# An antibody Fv against a Luteitalea pratensis helix-turn-helix domain protein

The starting design was an antibody Fv that sat with its heavy chain on an aromatic patch of the target and its light chain beside basic residues. The target was a helix-turn-helix domain protein from Luteitalea pratensis, possibly just one domain of it. All structures and effects here came from computational prediction, with nothing measured.

Target: MLDAGAPGLDLSRRFALSEAEAAQYLGMSRAWLKKARTARFRAAIDAPPFVQAGARRVVYRRRDLEDWVQAHVSKQC

Starting design: VH: QVQLQESGPGLVKPSQTLSLTCSFSGFSSSDIFMRIGWIRQPSGKGLEWLAHIYMSGKTDYNPSLKSRLTISKDTSKNQVSLKITSVTAADTAVYFCARFNFEPSSFEDWGQGTLVTVSS VL: DIQMTQSTSSLSASVGDRVTITCRASQDILILLSWYQQKPGKAVKLLIYYADELQSGVPSRFSGSGSGTDYTLTISSLQQEDFATYFCLQTRKKPWTFGQGTKLEIK

This is the structural model for those sequences.
Amino acid sequence: MLDAGAPGLDLSRRFALSEAEAAQYLGMSRAWLKKARTARFRAAIDAPPFVQAGARRVVYRRRDLEDWVQAHVSKQC
Amino acid sequence: QVQLQESGPGLVKPSQTLSLTCSFSGFSSSDIFMRIGWIRQPSGKGLEWLAHIYMSGKTDYNPSLKSRLTISKDTSKNQVSLKITSVTAADTAVYFCARFNFEPSSFEDWGQGTLVTVSS
Amino acid sequence: DIQMTQSTSSLSASVGDRVTITCRASQDILILLSWYQQKPGKAVKLLIYYADELQSGVPSRFSGSGSGTDYTLTISSLQQEDFATYFCLQTRKKPWTFGQGTKLEIK
């Protein structure tokens, strides 16, 4: 079976993005996303929400990124 | 290579409207986090942030001046404009435009500034 | 509003000196502080962002430090071209506010 997943589960088309895909979507670097998740920067940088998918794997939900972008291109306070 | 250039009237009479234009190049106008901002500096004094505009058209203003300020953009010309109504001598300053990005939360590129004098 | 205070308005030093310029915020700005250099007739130049990160193309003799309300810019060995006015900016809360500047004069 050449297709390891069901139709519509291709990771390139899912609503969950890798760190690299999220960086590309946001126009940010992977390094920035890593920095934004660190203790030093979490309170200062209102970072995009992420899901811890494993010990060393994070994913970003496309809807959460879209909502985050809208919140950060307009005044919130 | 990022470039910003201010253009203004030089001299404006009290009670008139001051209009400024910032022409920019060397970065993508599709960056939704990028803002073009206006900062002024009266002679011998500190810098004051006035306003900025996102590439989306969203605006933020310094509340102390908000009633007199209008910032707008013309994406087809890569220009951002600032208007200040009802000017007085207190509005005499060097006016800068500058590019701000969310990352790194700073004004990375500045124009050289344009002097505007409000005088009879 | 967050007030930014640079307690020294003017500072004299010699080439080769170590110079420290301070900036204090009226409330916690969570390292959202940048440092700028202003010279007459030249565009303002970003030096440091996030309190301590050096902007590309800025000489390594410039460094920043601080957290909370207290921040410093250090020039480790002053050069002739470092004669300028230096100011900080907080971007934690709008309106964004600048320190009033510290003019660095070469003896």
């Amino acid at each position: 079976m050449l297709d390891a997943g069901a139709p519509g589960l291709d990771l390139s088309r899912r609503f969950a993005l890798s760190e690299a895909e999220a960086a590309q979507y946001l126009g940010m670097s992977r390094a920035w996303l890593k920095k934004a998740r660190t203790a030093r920067f979490r309170a200062a940088i209102d970072a995009p929400p992420f899901v811890q998918a494993g010990a060393r794997r994070v994913v970003y939900r496309r809807r959460d990124l879209e909502d985050w972008v809208q919140a950060h291109v307009s005044k919130q306070c | 290579q990022v470039q910003l250039q201010e253009s203004g009237p030089g001299l404006v009479k009290p009670s008139q409207t001051l209009s400024l234009t910032c022409s920019f190049s060397g970065f993508s106008s599709s960056d939704i986090f990028m803002r073009i901002g206006w900062i002024r500096q009266p002679s011998g004094k500190g810098l004051e942030w006035l306003a900025h505009i996102y590439m989306s058209g969203k605006t933020d203003y310094n509340p102390s001046l908000k009633s007199r300020l209008t910032i707008s953009k013309d994406t087809s010309k890569n220009q951002v404009s600032l208007k200040i109504t009802s000017v007085t001598a207190a509005d005499t300053a060097v006016y800068f435009c500058a590019r701000f990005n969310f990352e790194p939360s700073s004004f990375e590129d500045w124009g050289q500034g344009t002097l505007v004098t409000v005088s009879s | 509003d967050i007030q930014m205070t640079q307690s020294t308005s003017s500072l004299s030093a010699s080439v080769g000196d170590r110079v420290t310029i301070t900036c204090r915020a009226s409330q916690d700005i969570l390292i959202l502080l940048s440092w700028y250099q202003q010279k007459p007739g030249k565009a303002v130049k970003l030096l440091i962002y996030y309190a301590d990160e050096l902007q590309s193309g800025v000489p390594s003799r410039f460094s920043g430090s601080g957290s909370g309300t207290d921040y410093t810019l250090t020039i480790s060995s002053l050069q002739q071209e470092d004669f300028a006015t230096y100011f900080c900016l907080q971007t934690r809360k709008k309106p964004w506010t600048f320190g009033q500047g510290t003019k660095l004069e070469i003896k």

Numbering is sequential along each chain. Heavy-chain F33 lay against target M28, W68, H72 and V73, and heavy-chain E103 hydrogen-bonded to target W32. Light-chain I31 and Y50 met target F41, while light-chain D52 and E53 formed salt bridges with target R40 and K35, respectively. Each mutant was compared with the parent sequence, the best design up to that point.

## 1. Heavy-chain F102K

With F102K in CDR-H3, computed binding stayed about level, and the parent sequence was kept. The phenylalanine had rested against target W32, I45, W68 and H72. The mutant could not be placed reliably, so contacts do not explain why losing the ring cost so little.

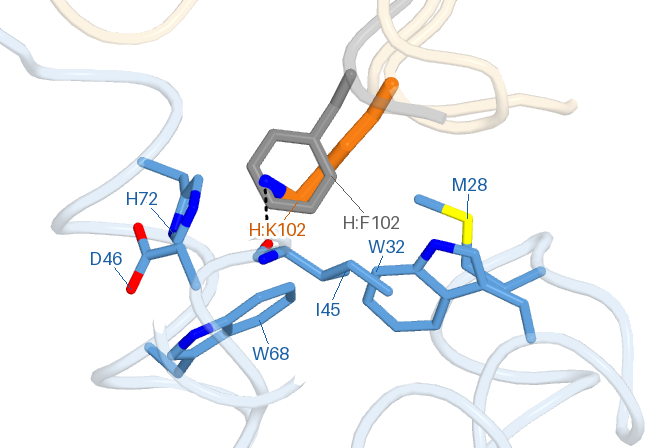
Heavy-chain F102K near target W32, I45, W68 and H72, with the old side chain gray, the new one orange and target residues blue. In every panel, a dashed line is a polar contact in that particular model; some don't hold up in repeat predictions, and the text doesn't count them.

## 2. Heavy-chain K58Y and D60E, light-chain L30F

This mutant was expected to bind about as well as the parent sequence and was set aside. In CDR-H2, Y58 met target S74 as the lysine had, and E60 only grazed target Q76. Light-chain F30 covered target A43 as well as A44, with no evident net benefit.

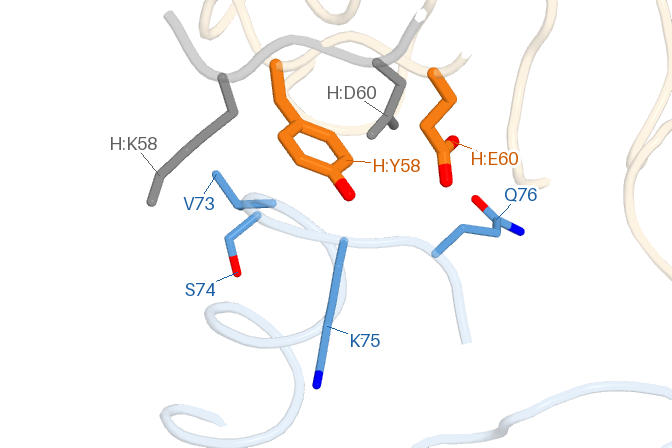
Heavy-chain K58Y and D60E beside target S74 and Q76.

## 3. Heavy-chain D60G, light-chain Y50F and D52N

Computed binding went down, and the mutations were dropped. Heavy-chain D60 had made no stable contact, but in CDR-L2, Y50 had leaned on target F41 and D52 had paired with target R40. Losing the hydroxyl or the charge may have mattered, though the mutant's placement was uncertain.

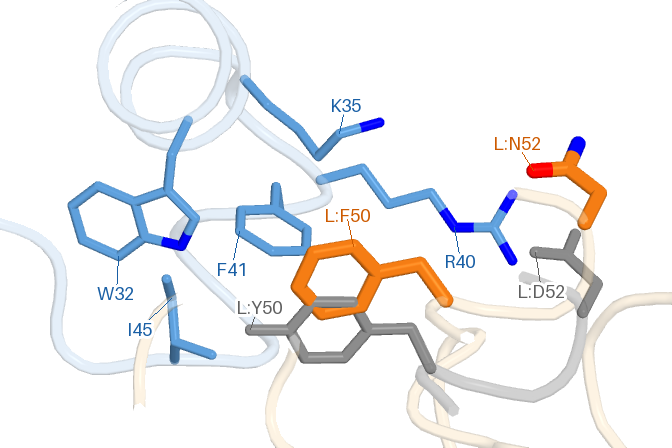
Light-chain Y50F and D52N near target K35, R40 and F41.

## 4. Heavy-chain F33L and R35T, light-chain L32Y

These mutations gave a weaker predicted binder and were discarded. Leucine may have filled the space by target M28, W68, H72 and V73 less well than F33, and tyrosine may have crowded target A44, which light-chain L32 had touched. Heavy-chain R35 had no lasting contact. No dependable model emerged to separate these effects.

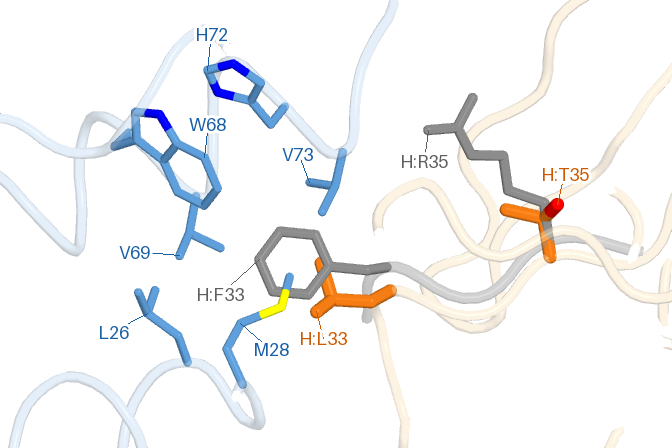
Heavy-chain F33L and R35T near target M28, W68 and H72, with the mutant laid onto the earlier design's pose.

## 5. Heavy-chain F33S

F33S alone lowered computed binding, so phenylalanine stayed in CDR-H1. The mutant had no well-defined pose, but a small polar serine would probably leave bare the largely hydrophobic surface of target M28, W68, H72 and V73.

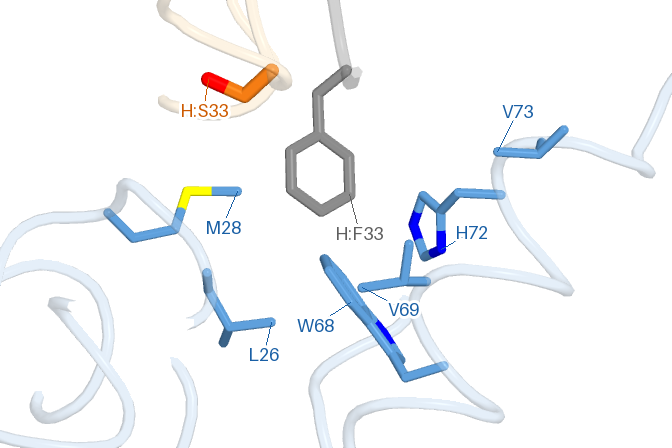
Heavy-chain F33S facing target M28, W68, H72 and V73.

## 6. Light-chain I31V and Y50N

The pair was expected to be a weaker binder and was rejected. I31 had touched target R40 and F41, and Y50 had also met F41. Both replacements were smaller and plausibly covered that ring less well, although the resulting arrangement was unclear.

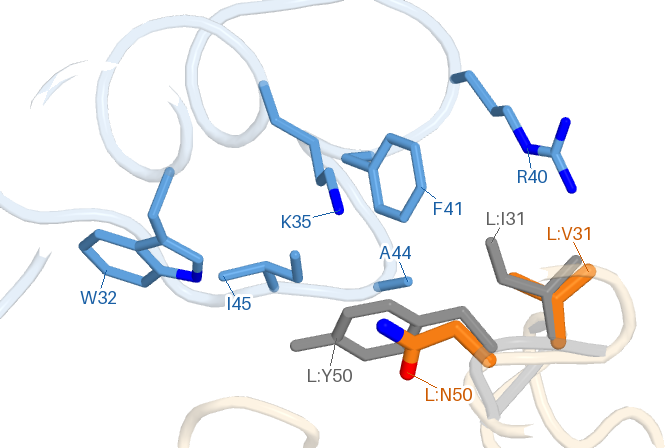
Light-chain Y50N and I31V near target R40 and F41, with the mutant laid onto the earlier design's pose.

## 7. Heavy-chain F102K, light-chain L30A and I31D

Computed binding went up, and this mutant became the parent sequence. In CDR-L1, D31 kept the isoleucine's contacts and added a salt bridge to target R40, while A30 only brushed the surface. Heavy-chain K102 lay along target M28, W32 and W68, where its methylenes could suit the rings. Heavy-chain E103 switched its hydrogen bond from target W32 to S29. Since F102K alone had been neutral, the gain probably needed at least one light-chain mutation.

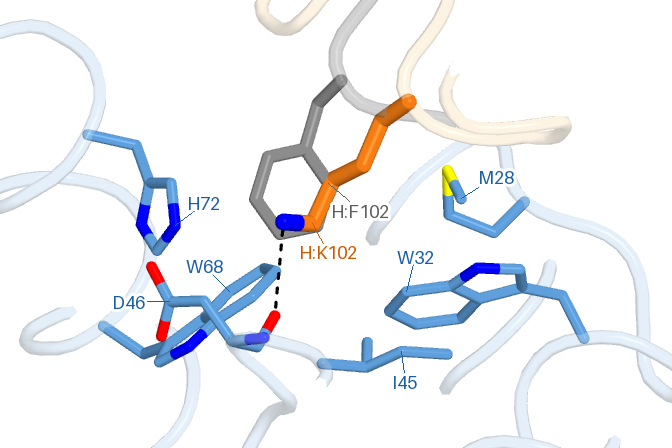
Heavy-chain F102K among target M28, W32 and W68.

## 8. Light-chain K94L

K94L left predicted binding essentially unchanged and was not retained. Neither residue at this CDR-L3 position engaged the target consistently.

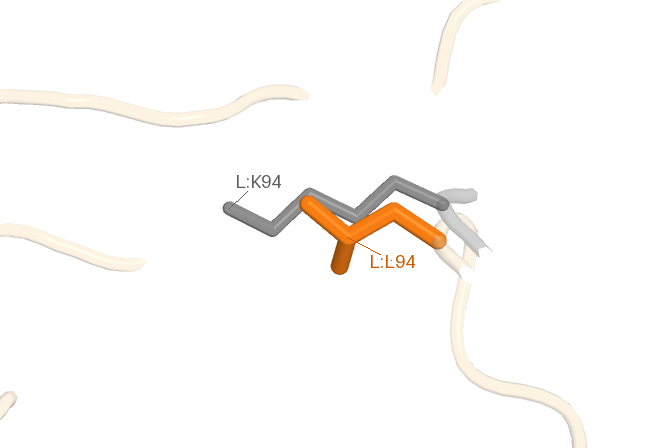
Light-chain K94L, with no target residue close enough to be drawn.

## 9. Heavy-chain F33Y, Y54R and S56D

Computed binding fell sharply, and the parent sequence stood. F33 had sat against target M28, W68 and H72, Y54 had skimmed H72, and S56 had hydrogen-bonded to the V73 backbone. Burying a hydroxyl or new charges here could be costly, but without a trustworthy pose the cause remained open.

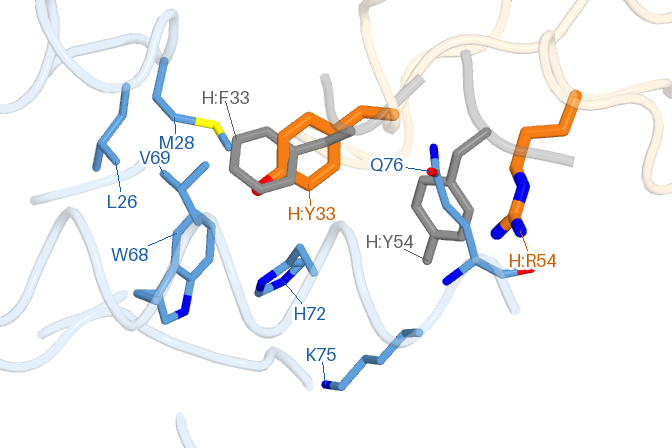
Heavy-chain F33Y and Y54R near target M28, W68 and H72.

## 10. Heavy-chain K58R and P104K

This mutant was expected to be a stronger binder and became the parent sequence. K58 had lain along target H72, V73, S74 and Q76, whereas R58 hydrogen-bonded to the H72 backbone at a helix end, where carbonyls welcome donors. K104 made no stable contact, but removing proline may have relaxed CDR-H3, whose E103 gained contact with target M28. Neither mutation was isolated.

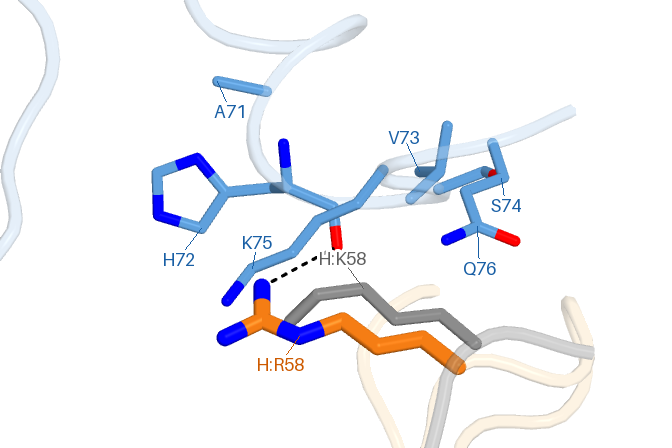
Heavy-chain K58R beside target H72, V73 and S74.

## 11. Light-chain D31E, L32G and D52Y

The result was a much weaker predicted binder, which was discarded. E31 preserved the salt bridge to target R40. G32, however, lost the leucine's contacts with target F41, A44 and I45, a plausible source of the decline. Y52 only grazed target K35, replacing an aspartate that had no steady contact in this parent sequence.

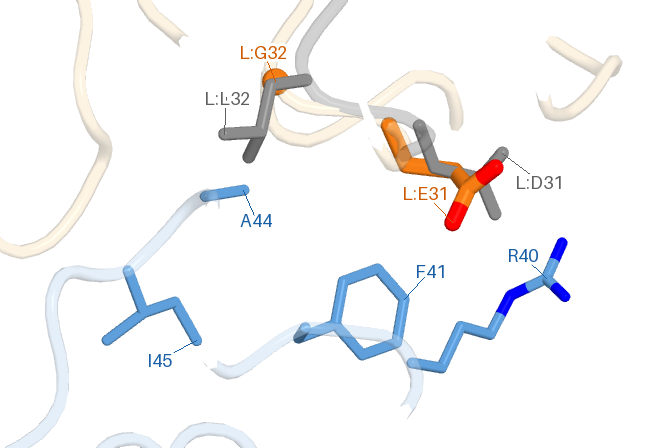
Light-chain D31E and L32G near target R40, F41, A44 and I45.

## 12. Heavy-chain F33Y and E103S, light-chain Y50T

Computed binding dropped steeply, and none of these mutations was kept. Heavy-chain E103 had hydrogen-bonded to the side chain and backbone of target S29, and light-chain Y50 had spanned target K35 and F41. The shorter replacements might not reach, and heavy-chain Y33 brought a hydroxyl toward a hydrophobic patch. The pose was too uncertain to check either idea.

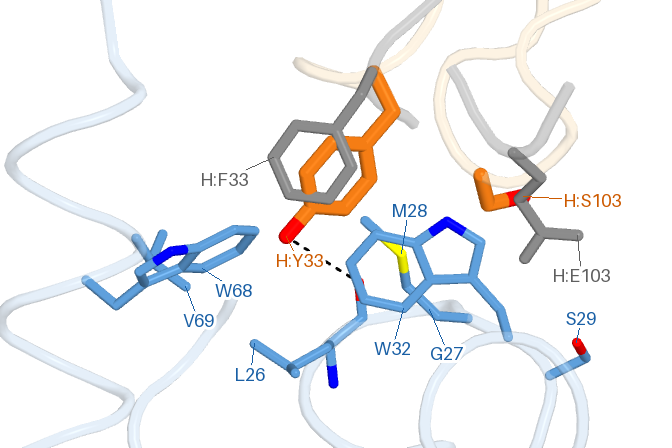
Heavy-chain E103S and F33Y near target M28, S29, W32 and W68.

## 13. Heavy-chain E103D, light-chain Y50V

This pair was expected to be a far weaker binder and was rejected. Aspartate kept the charge but may have been too short for target S29, while valine lacked the ring that had met target K35 and F41. Either could be responsible, and the mutant was not reliably positioned.

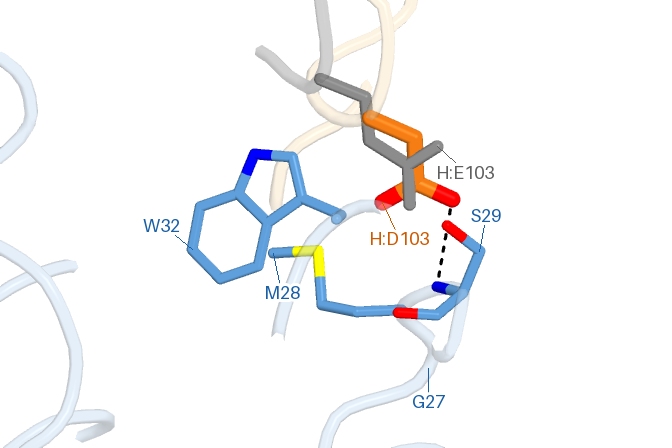
Heavy-chain E103D near target M28, S29 and W32.

## 14. Heavy-chain D31N

D31N raised computed binding and was carried forward. The CDR-H1 aspartate had no stable contact, whereas asparagine hydrogen-bonded to the backbone of target G27. An amide can donate to a carbonyl where a carboxylate cannot, which may explain the gain, though this bond did not appear in every later model.

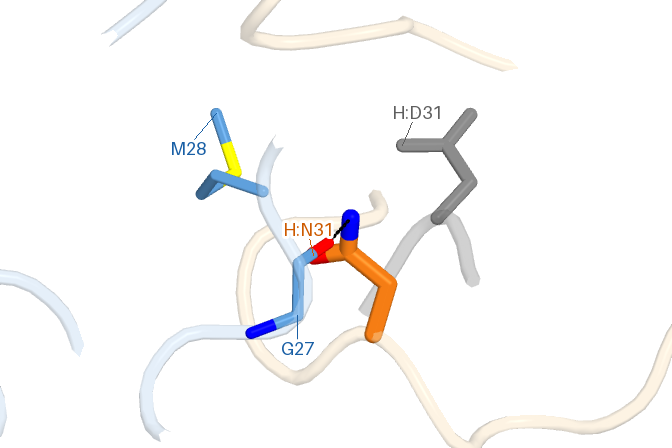
Heavy-chain D31N beside target G27 and M28.

## 15. Heavy-chain R58K

Restoring lysine gave a stronger predicted binder and a new parent sequence. K58 kept the hydrogen bond to the target H72 backbone and the contact with V73, while giving up K75. Less contact with that like-charged residue may have helped. The result also hinted that P104K, more than arginine, lay behind the gain in mutant 10.

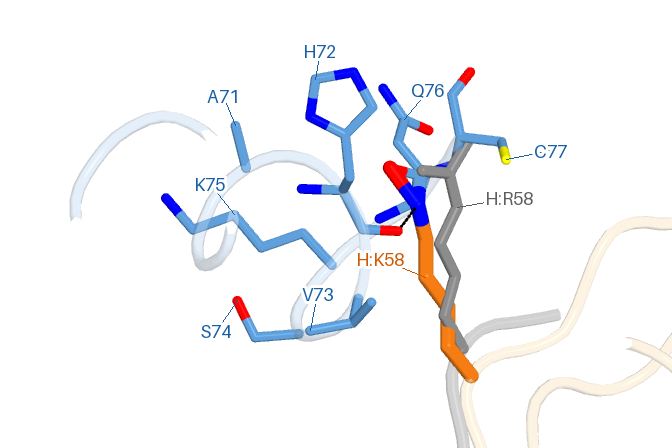
Heavy-chain R58K near target H72, V73 and K75.

## 16. Heavy-chain H52L and K58H

Computed binding went down a long way, so the parent sequence remained. Neither residue at position 52 held a target contact, though an indirect effect was possible. H58 lost the bond to the target H72 backbone and merely skimmed S74, K75 and Q76. Heavy-chain K102 and light-chain Y50 also lost hydrogen bonds, suggesting a wider shift.

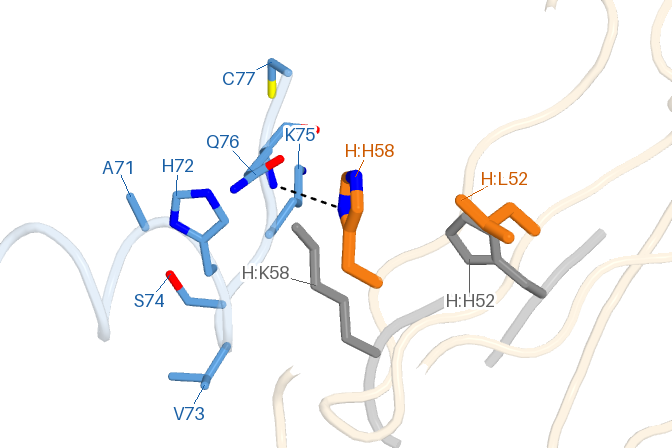
Heavy-chain K58H and H52L with target H72, S74, K75 and Q76.

## 17. Heavy-chain M34A

M34A made little difference to computed binding and was not adopted. Neither side chain at this CDR-H1 position engaged the target, although neighboring F33 regained contact with target H72.

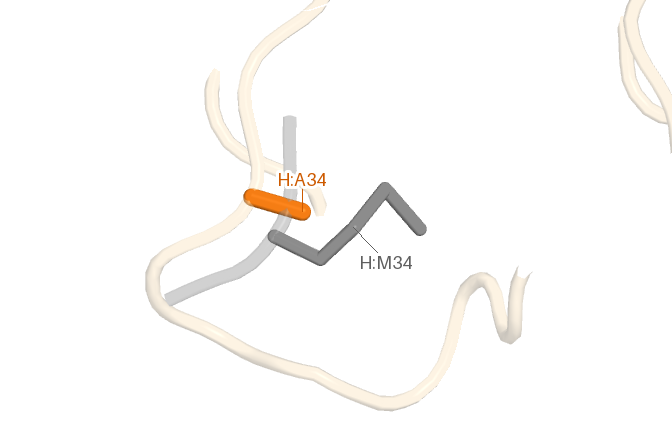
Heavy-chain M34A, with no target residue near enough to be drawn.

## 18. Heavy-chain I32V and Y54Q, light-chain D31Y

Predicted binding held roughly steady, and the parent sequence was kept. Heavy-chain V32 lost target V69 and scarcely reached V73, while Q54 traded contact with V73 for a hydrogen bond to the H72 backbone. Light-chain Y31 still lay against target R40 and F41, without the salt bridge. Gains and losses may have cancelled.

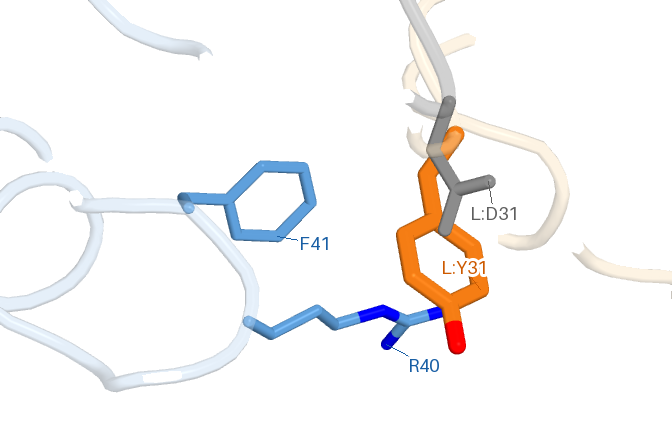
Light-chain D31Y beside target R40 and F41.

## The final design and what the target wants

Mutant 15 was the best overall, expected to be a much stronger binder than the start, with a confidently modelled interface. It carried heavy-chain D31N, F102K and P104K, and light-chain L30A and I31D.

Final design: VH: QVQLQESGPGLVKPSQTLSLTCSFSGFSSSNIFMRIGWIRQPSGKGLEWLAHIYMSGKTDYNPSLKSRLTISKDTSKNQVSLKITSVTAADTAVYFCARFNKEKSSFEDWGQGTLVTVSS VL: DIQMTQSTSSLSASVGDRVTITCRASQDIADLLSWYQQKPGKAVKLLIYYADELQSGVPSRFSGSGSGTDYTLTISSLQQEDFATYFCLQTRKKPWTFGQGTKLEIK

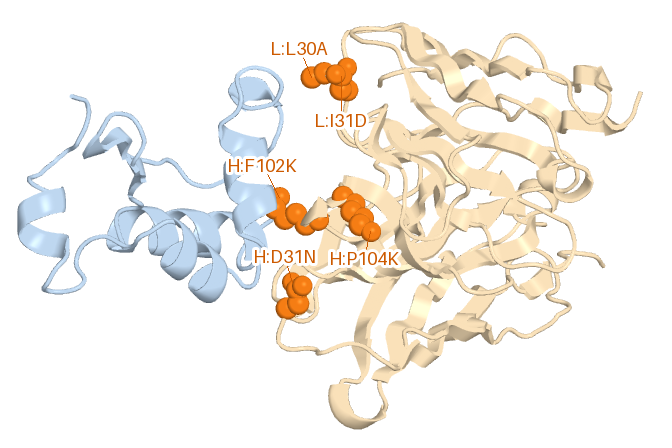
The whole final complex, with the target pale blue, the binder pale orange and side chains that differ from the start as orange spheres.

On the heavy chain, the predictions favored phenylalanine at 33 against target L26, M28, W68 and V73, and asparagine over aspartate at 31. They favored lysine at 58, bonded to the target H72 backbone, with S56 bonded to that of V73. In CDR-H3, the preferred combination had K102 along target W32 and W68, a long acidic E103 reaching target S29, and lysine at 104.

On the light chain, the predictions favored hydrophobic L32 at target A44 and aromatic Y50 across target K35, F41 and I45. Acidic D31, D52 and E53 complemented target R40 and K35, although the D31 salt bridge could be lost in a mutant that held level.

The predictions argued most directly against serine at heavy-chain 33. Other replacements there, shortening heavy-chain E103, histidine at heavy-chain 58, and replacing light-chain L32 or Y50 also looked best avoided, though each was seen only alongside other mutations.